# Reading mutations in a minibinder against TfoX

The target, competence protein TfoX from Bacillota: MGTPKNVAEELIAGVADVRIRAMMGEWLVYFREKMVGTIEDGHLYVTIVPAAEELLPNAVRQSPHAGAKPRLRVENVSDKAFLYALFAAMWEELPANRRKTLR

The starting design, a helical minibinder of 79 residues: SWEELEREAEELIREVLEELGERAFEFYLRVLVKNMRRYGFSERDRRRAVRELLRVKPEERAALLARFFIDAERYAAAR

Predicted structure:
């Protein structure tokens, strides 16, 4: 059943500047309007960028298929200050959204 | 109705694909396969859906994803 809303909300509860968006039973995670990761099956995954690798040196890597960029599974989601620091460091290295909606 | 749900799903998917590009597409493919597996679709059916999604033009992806997602939900509801 993917990730229930209350589980997703609790995962990012207490982390400033984060919002989640429901996507077919799972969740996109945005920090300061850039996508930093997803919540899938109750687990937080973040895009691999140098900052994420530095802050999560032992995280499990997953690649969904050959040629796809892997992602890092974040195990310690109870440390909200750490999550904020992680997302903030990643933000500098993440692409801006391809298209801005003017609404 | 199922048709209305499909249209609504397509609009949402199109918005996200326009915003995030291939990152969103990879996410949707992963979720679709997971849902189809959960609902009992065969591995052959799941691979066929992925192949079709990879084959179509980018502007056609939202409509096709919406159809696959809603067809899977419809199948699950009929059981």
């Amino acid at each position: 059943m993917g990730t229930p809303k209350n589980v997703a909300e609790e995962l990012i509860a207490g982390v400033a500047d984060v919002r989640i968006r429901a996507m077919m039973g799972e969740w996109l995670v945005y920090f300061r309007e850039k996508m930093v990761g997803t919540i899938e099956d109750g687990h937080l995954y973040v895009t691999i960028v140098p900052a994420a690798e530095e802050l999560l040196p032992n995280a499990v890597r997953q690649s969904p298929h050959a040629g796809a960029k892997p992602r890092l599974r974040v195990e310690n989601v109870s440390d909200k200050a750490f999550l904020y620091a992680l997302f903030a460091a990643m933000w500098e290295e993440l692409p801006a959204n391809r298209r801005k909606t003017l609404r | 109705s199922w048709e209305e749900l499909e249209r609504e799903a397509e609009e949402l998917i199109r918005e996200v694909l326009e915003e995030l590009g291939e990152r969103a597409f990879e996410f949707y493919l992963r979720v679709l396969v997971k849902n189809m597996r959960r609902y009992g679709f065969s591995e052959r059916d799941r691979r066929r859906a992925v192949r079709e999604l990879l084959r179509v033009k980018p502007e056609e992806r939202a409509a096709l994803l919406a159809r696959f997602f809603i067809d899977a939900e419809r199948y699950a509801a009929a059981r």

The site spans several TfoX strands and their loops, with nonpolar residues such as Met23, Met24, Leu28 and Met35 among charged ones such as Arg21, Glu26, Glu40 and Asp41. All structures and mutation effects here come from computational prediction, and none is measured. Each candidate is made from the best design so far, called the reference, and compared with it.

## G21I, R30L, R38K and F69Y

Q: With G21I, R30L, R38K and F69Y, is predicted binding stronger or weaker?

A: Much weaker, with no reliable pose. In the reference, binder Arg30 forms a salt bridge with target Glu40, which leucine cannot do. Binder Arg38 and Phe69 rest against target Met1 and Met24 respectively, while Gly21 grazes target Arg98. No single mutation can be blamed.

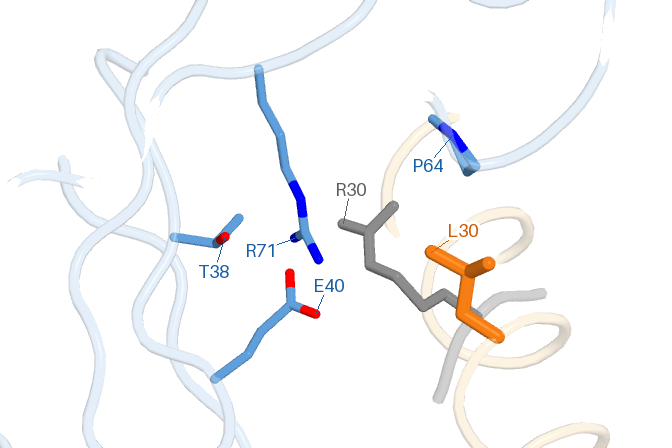
R30L overlaid on the reference pose, with the old side chain gray, the new one orange, and target Thr38, Glu40, Pro64 and Arg71 blue. Here and below, any dashes link polar atoms that lie close in one sampled model; only those that persist from model to model count as bonds in the text.

## L20K and R30L

Q: Would you keep the L20K, R30L candidate or drop it?

A: Drop it; predicted binding suffers badly, and the binder's placement becomes uncertain. Lysine brings a positive charge to where binder Leu20 lies against target Tyr30 and Met35, and R30L again removes the charge that pairs with target Glu40. Either could be responsible.

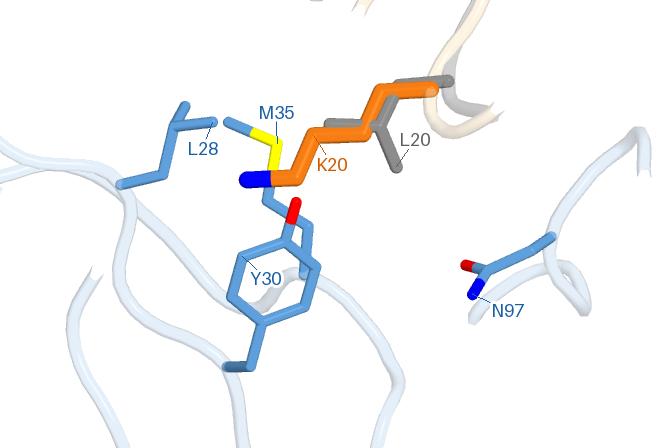
L20K overlaid on the reference pose, with target Leu28, Tyr30, Met35 and Asn97.

## I13W and Y28W

Q: If we swap in I13W and Y28W, does the binder hold on any differently?

A: Yes, it is predicted to lose much of its hold. Binder Ile13 normally meets target Met24, and binder Tyr28 meets target Met23. Tryptophans may be too bulky beside these methionines, though no trustworthy pose is available to confirm this.

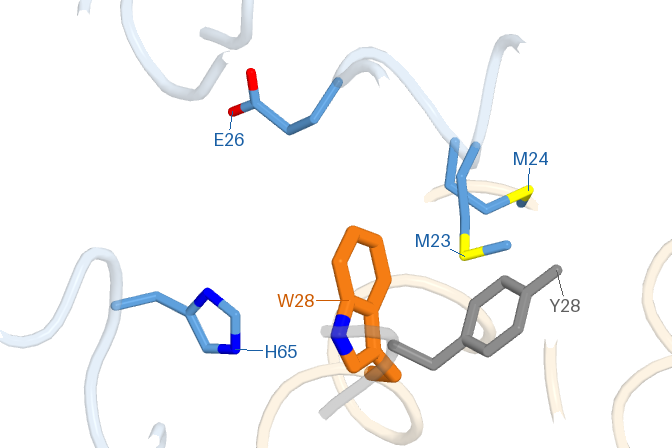
Y28W with target Met23, Met24, Glu26 and His65.

## R38E

Q: Pick the word for the R38E candidate's predicted binding: stronger or weaker?

A: Weaker, by a wide margin. Binder Arg38 contacts target Met1 in the reference, while the candidate has no dependable pose. Target Asp41 is nearby, so reversing the charge plausibly turns attraction into repulsion.

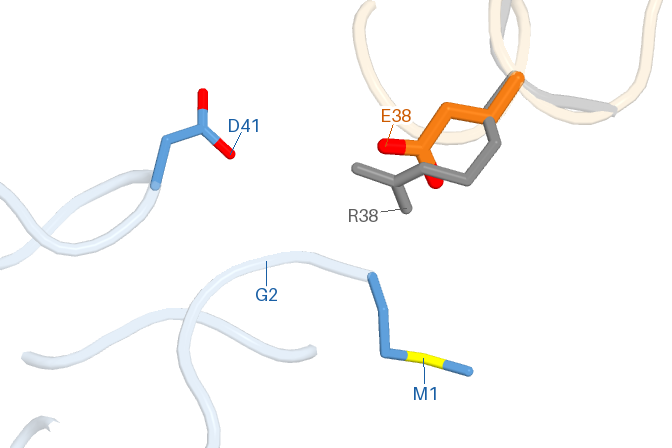
R38E overlaid on the reference pose, with target Met1, Gly2 and Asp41.

## E19L, F27L, K34A and F69H

Q: Would you keep or drop the combination of E19L, F27L, K34A and F69H?

A: Drop it; computed binding falls sharply, leaving no clear pose. The binder gives up Glu19, which pairs with target Arg21, and Lys34, which pairs with target Glu26, Glu40 and Asp41. It also loses the Phe27 ring, nestled among target Met23, Glu26, Leu28, Thr38 and Glu40, and offers a more polar ring to target Met24. These costs cannot be separated.

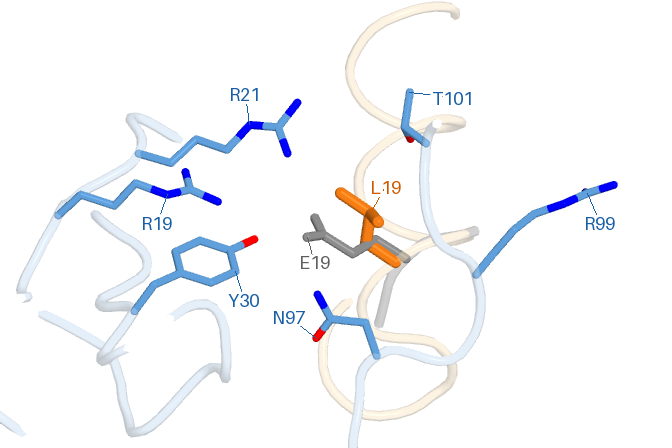
E19L overlaid on the reference pose, with target residues including Arg21, Tyr30 and Asn97.

## L20F

Q: Does L20F change the binder's hold on the target?

A: Yes, its predicted hold loosens. Phenylalanine is hydrophobic like leucine, but larger and more rigid, and may fit poorly against target Tyr30 and Met35. The modelled complex is too uncertain to show its contacts.

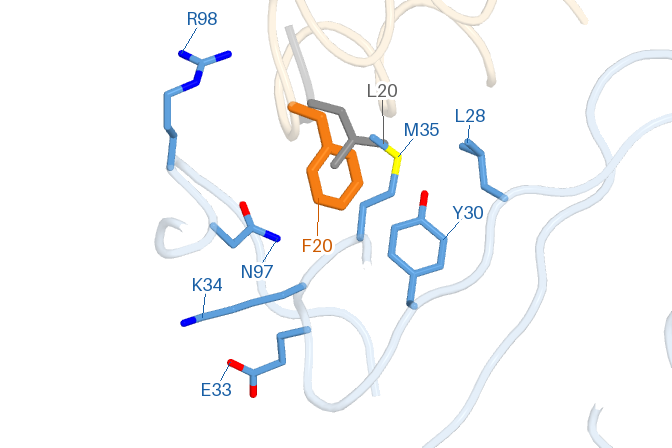
L20F with target residues including Leu28, Tyr30, Met35 and Asn97.

## A9V and L12E

Q: Stronger or weaker: what is predicted for binding with A9V and L12E?

A: Stronger, and this candidate replaces the starting design as the reference. Binder Val9 settles against target Met24, which alanine hardly reaches. Binder Glu12 trades leucine's contact with target Met23 for a salt bridge to target Arg21, which binder Val16 now also touches. Better packing, charge pairing or both may account for the gain.

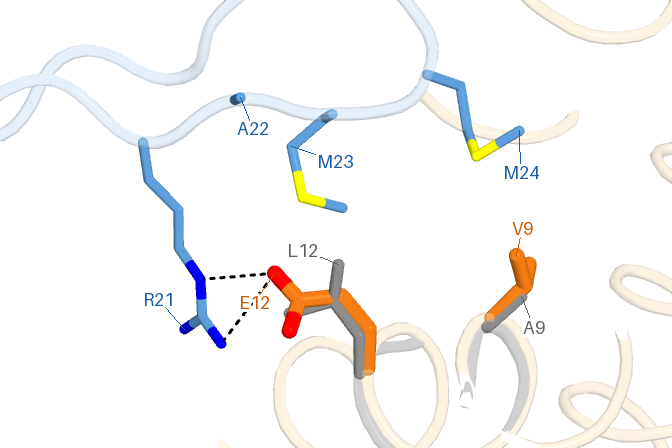
L12E and A9V with target Arg21, Ala22, Met23 and Met24.

## Y39A

Q: Would you keep the Y39A candidate or drop it?

A: Keep it; predicted binding improves, so it becomes the reference. Neither tyrosine nor alanine at this position in the binder's second helix touches the target consistently, so the contacts do not explain the result.

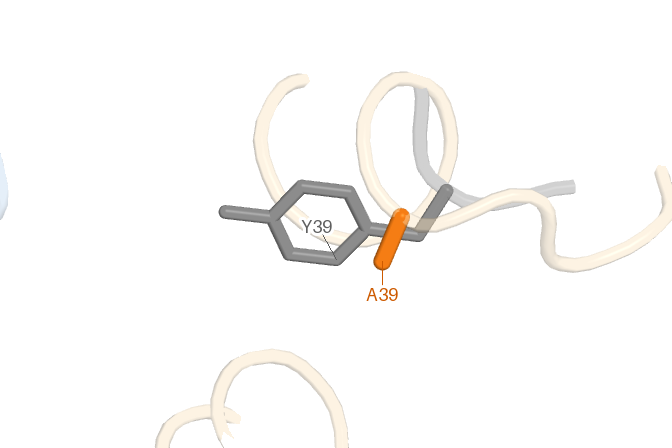
Y39A, with no target residue close enough to be drawn.

## K34R and N35D

Q: If we swap in K34R and N35D, does the grip change?

A: Yes, it is expected to weaken. Binder Arg34 retains lysine's salt bridges to target Glu26 and Asp41 and now presses against Glu26, while binder Val31 loses its contact there. Binder Asp35 lacks asparagine's faint contact with target Met24. Crowding by arginine, or extra negative charge near an acidic patch, could be the cause.

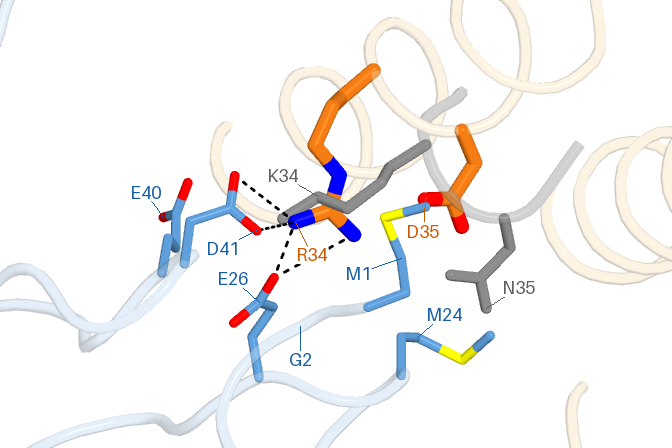
K34R and N35D with target residues including Met24, Glu26, Glu40 and Asp41.

## R23N, F27T, R30K and R38S

Q: Do R23N, F27T, R30K and R38S make predicted binding stronger or weaker?

A: Far weaker, and no credible pose emerges. In the reference, binder Arg23 hydrogen-bonds to target Thr47 and the Met35 backbone, Arg30 pairs with target Glu40, and Arg38 skims target Met1. Threonine probably cannot fill the space of binder Phe27, but that is only one suspect.

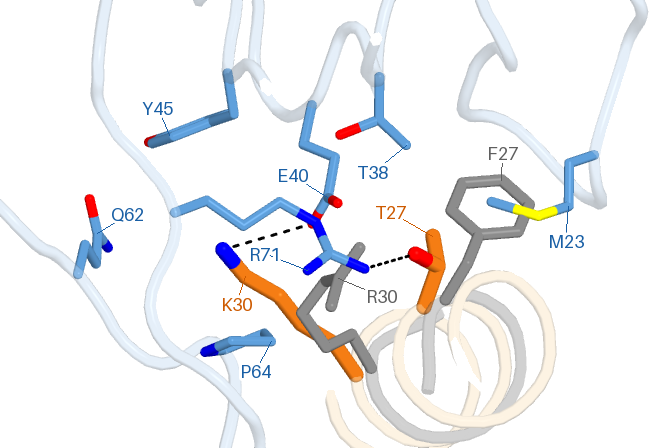
F27T and R30K with target residues including Met23, Thr38, Glu40 and Arg71.

## E18Q, E19N and R30E

Q: Keep or drop the candidate with E18Q, E19N and R30E?

A: Drop it; modelled binding suffers greatly. Binder Gln18 loses glutamate's contact with target Arg99. Binder Asn19 keeps a backbone hydrogen bond to target Arg98, but not the salt bridge to Arg21 or the hydrogen bonds to Tyr30 and Asn97. Binder Glu30 pairs with target Arg71 yet sits near the like-charged Glu40. The new contacts apparently fail to repay the losses.

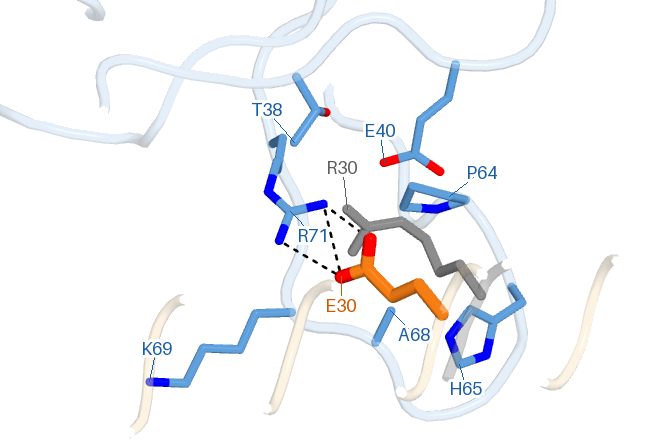
R30E with target residues including Glu40, His65, Ala68 and Arg71.

## L20D, Y28L and R79Q

Q: With L20D, Y28L and R79Q, does the binder hold on any differently?

A: Yes, it is predicted to hold far better, and all three mutations enter the reference. Binder Asp20 preserves leucine's packing against target Tyr30 and Met35 and adds a hydrogen bond to Tyr30, while binder Glu19 lets go of target Tyr30 and Asn97. Binder Leu28 only brushes target Met23 and Met24, and Gln79 makes no lasting contact. A compact acceptor for the tyrosine hydroxyl is an appealing explanation, but L20D is not tested alone.

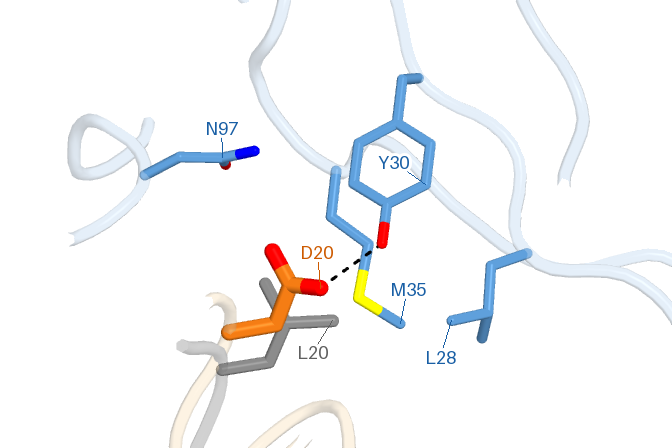
L20D with target Leu28, Tyr30, Met35 and Asn97.

## E11A, R23P, L29V and N35R

Q: Pick the word for predicted binding with E11A, R23P, L29V and N35R: stronger or weaker?

A: Stronger, making this the reference. Binder Arg35 lies along target Met24 and hydrogen-bonds to its backbone, where asparagine scarcely reaches. Binder Pro23 stays against target Met35, though without arginine's hydrogen bond. Binder Val29 grazes target His65, binder Val33 gains contact with that histidine, and Ala11 stays off the interface. The reach of Arg35 may help, but its share is unknown.

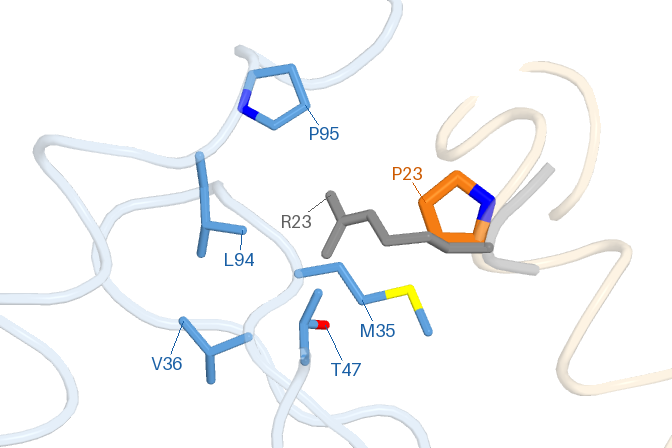
R23P with target residues including Met35, Thr47 and Pro95.

## E26A, R30M, V50I and F69M

Q: Would you keep E26A, R30M, V50I and F69M, or drop them?

A: Drop them; predicted binding declines steeply. The salt bridges from binder Glu26 to target Lys69 and from binder Arg30 to target Glu40 vanish, as does one from binder Arg38 to target Asp41. Binder Met30 still touches target Glu40 and Pro64, Ile50 meets target His65, and Met69 remains on target Met24. Nonpolar contact seems a poor substitute for these charge pairs.

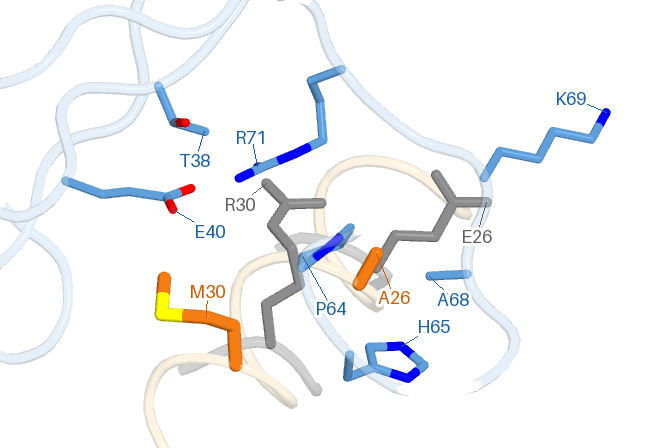
R30M and E26A with target residues including Glu40, Pro64, Lys69 and Arg71.

## D20G, G21A, A24V and F69I

Q: Does swapping in D20G, G21A, A24V and F69I alter the hold?

A: Yes, the computed hold is much poorer. Binder Gly20 has no side chain to continue aspartate's packing or its hydrogen bonds, which in the reference reach target Tyr30 and Asn97. Glycine may also loosen the helix. Binder Val24 gains contact with target Leu28 and Met35, while Ala21 and Ile69 behave much like their predecessors. Position 20 is a likely but unproven cause.

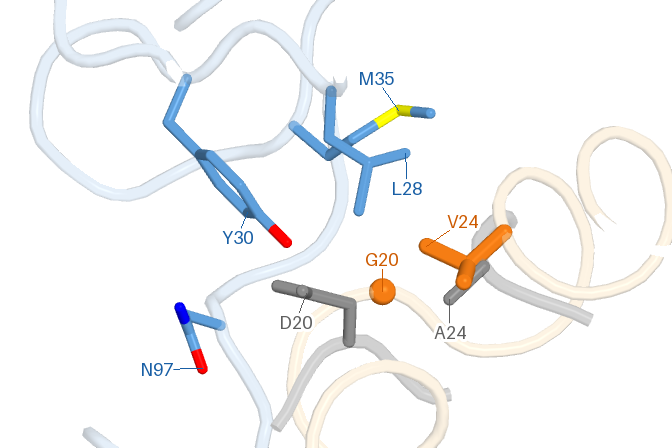
D20G and A24V with target Leu28, Tyr30, Met35 and Asn97.

## V16I and V29G

Q: Is binding expected to be stronger or weaker with V16I and V29G?

A: Weaker, so the reference stands. Binder Ile16 adds target Leu28 to valine's contacts with Arg21 and Met23, but binder Val9 comes away from target Met24. Binder Gly29 loses a light touch on target His65. The larger residue may shift the first helix, or glycine may destabilize the second.

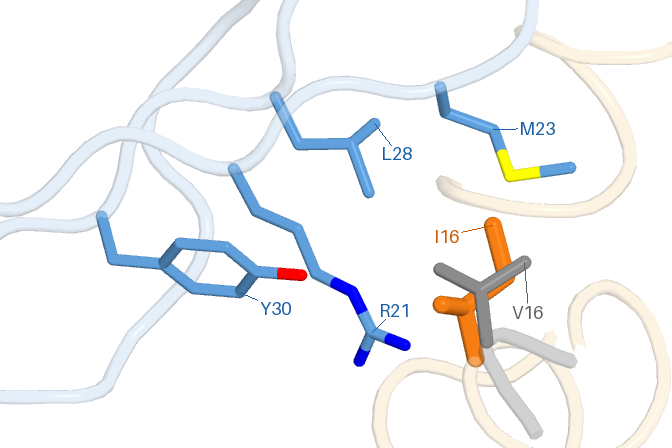
V16I with target Arg21, Met23, Leu28 and Tyr30.

## The resulting design

The best design carries A9V, E11A, L12E, L20D, R23P, Y28L, L29V, N35R, Y39A and R79Q, and is predicted to bind far better than the start, with a confidently modelled interface.

Its sequence: SWEELEREVEAEIREVLEEDGEPAFEFLVRVLVKRMRRAGFSERDRRRAVRELLRVKPEERAALLARFFIDAERYAAAQ

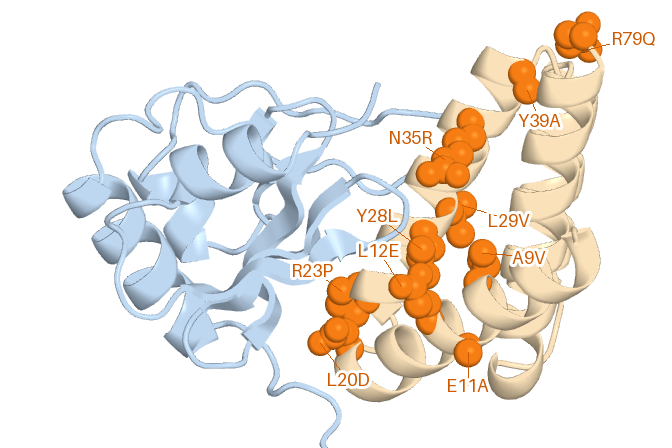
The whole final complex, with the target pale blue, the binder pale orange, and side chains that differ from the start as orange spheres.

## What TfoX wants from a binder

The predictions favor nonpolar cover for the target's methionines: binder Val16, Leu28 and the aromatic Phe27 against Met23, binder Val9 and Phe69 against Met24, and binder Pro23 against Met35. Among the residues tried at binder position 20, the compact aspartate appears best suited to target Tyr30 and Asn97. At position 35, a long hydrogen-bond donor reaches the backbone of target Met24.

Around this center, the predictions favor complementary charges. Binder Glu15 and Glu19 pair with target Arg21, although binder Glu12 ends up against target Met23 instead. Binder Glu26 pairs with target Lys69, and binder Arg30, Lys34 and Arg38 serve the target's acidic patch of Glu26, Glu40 and Asp41.

The clearest things to avoid, each tested alone, are glutamate at binder position 38 and phenylalanine at 20. Combined mutations also argue, less directly, against shrinking Phe27, replacing Glu19 or Arg30, putting tryptophans at 13 and 28, and introducing glycine into the interface helices.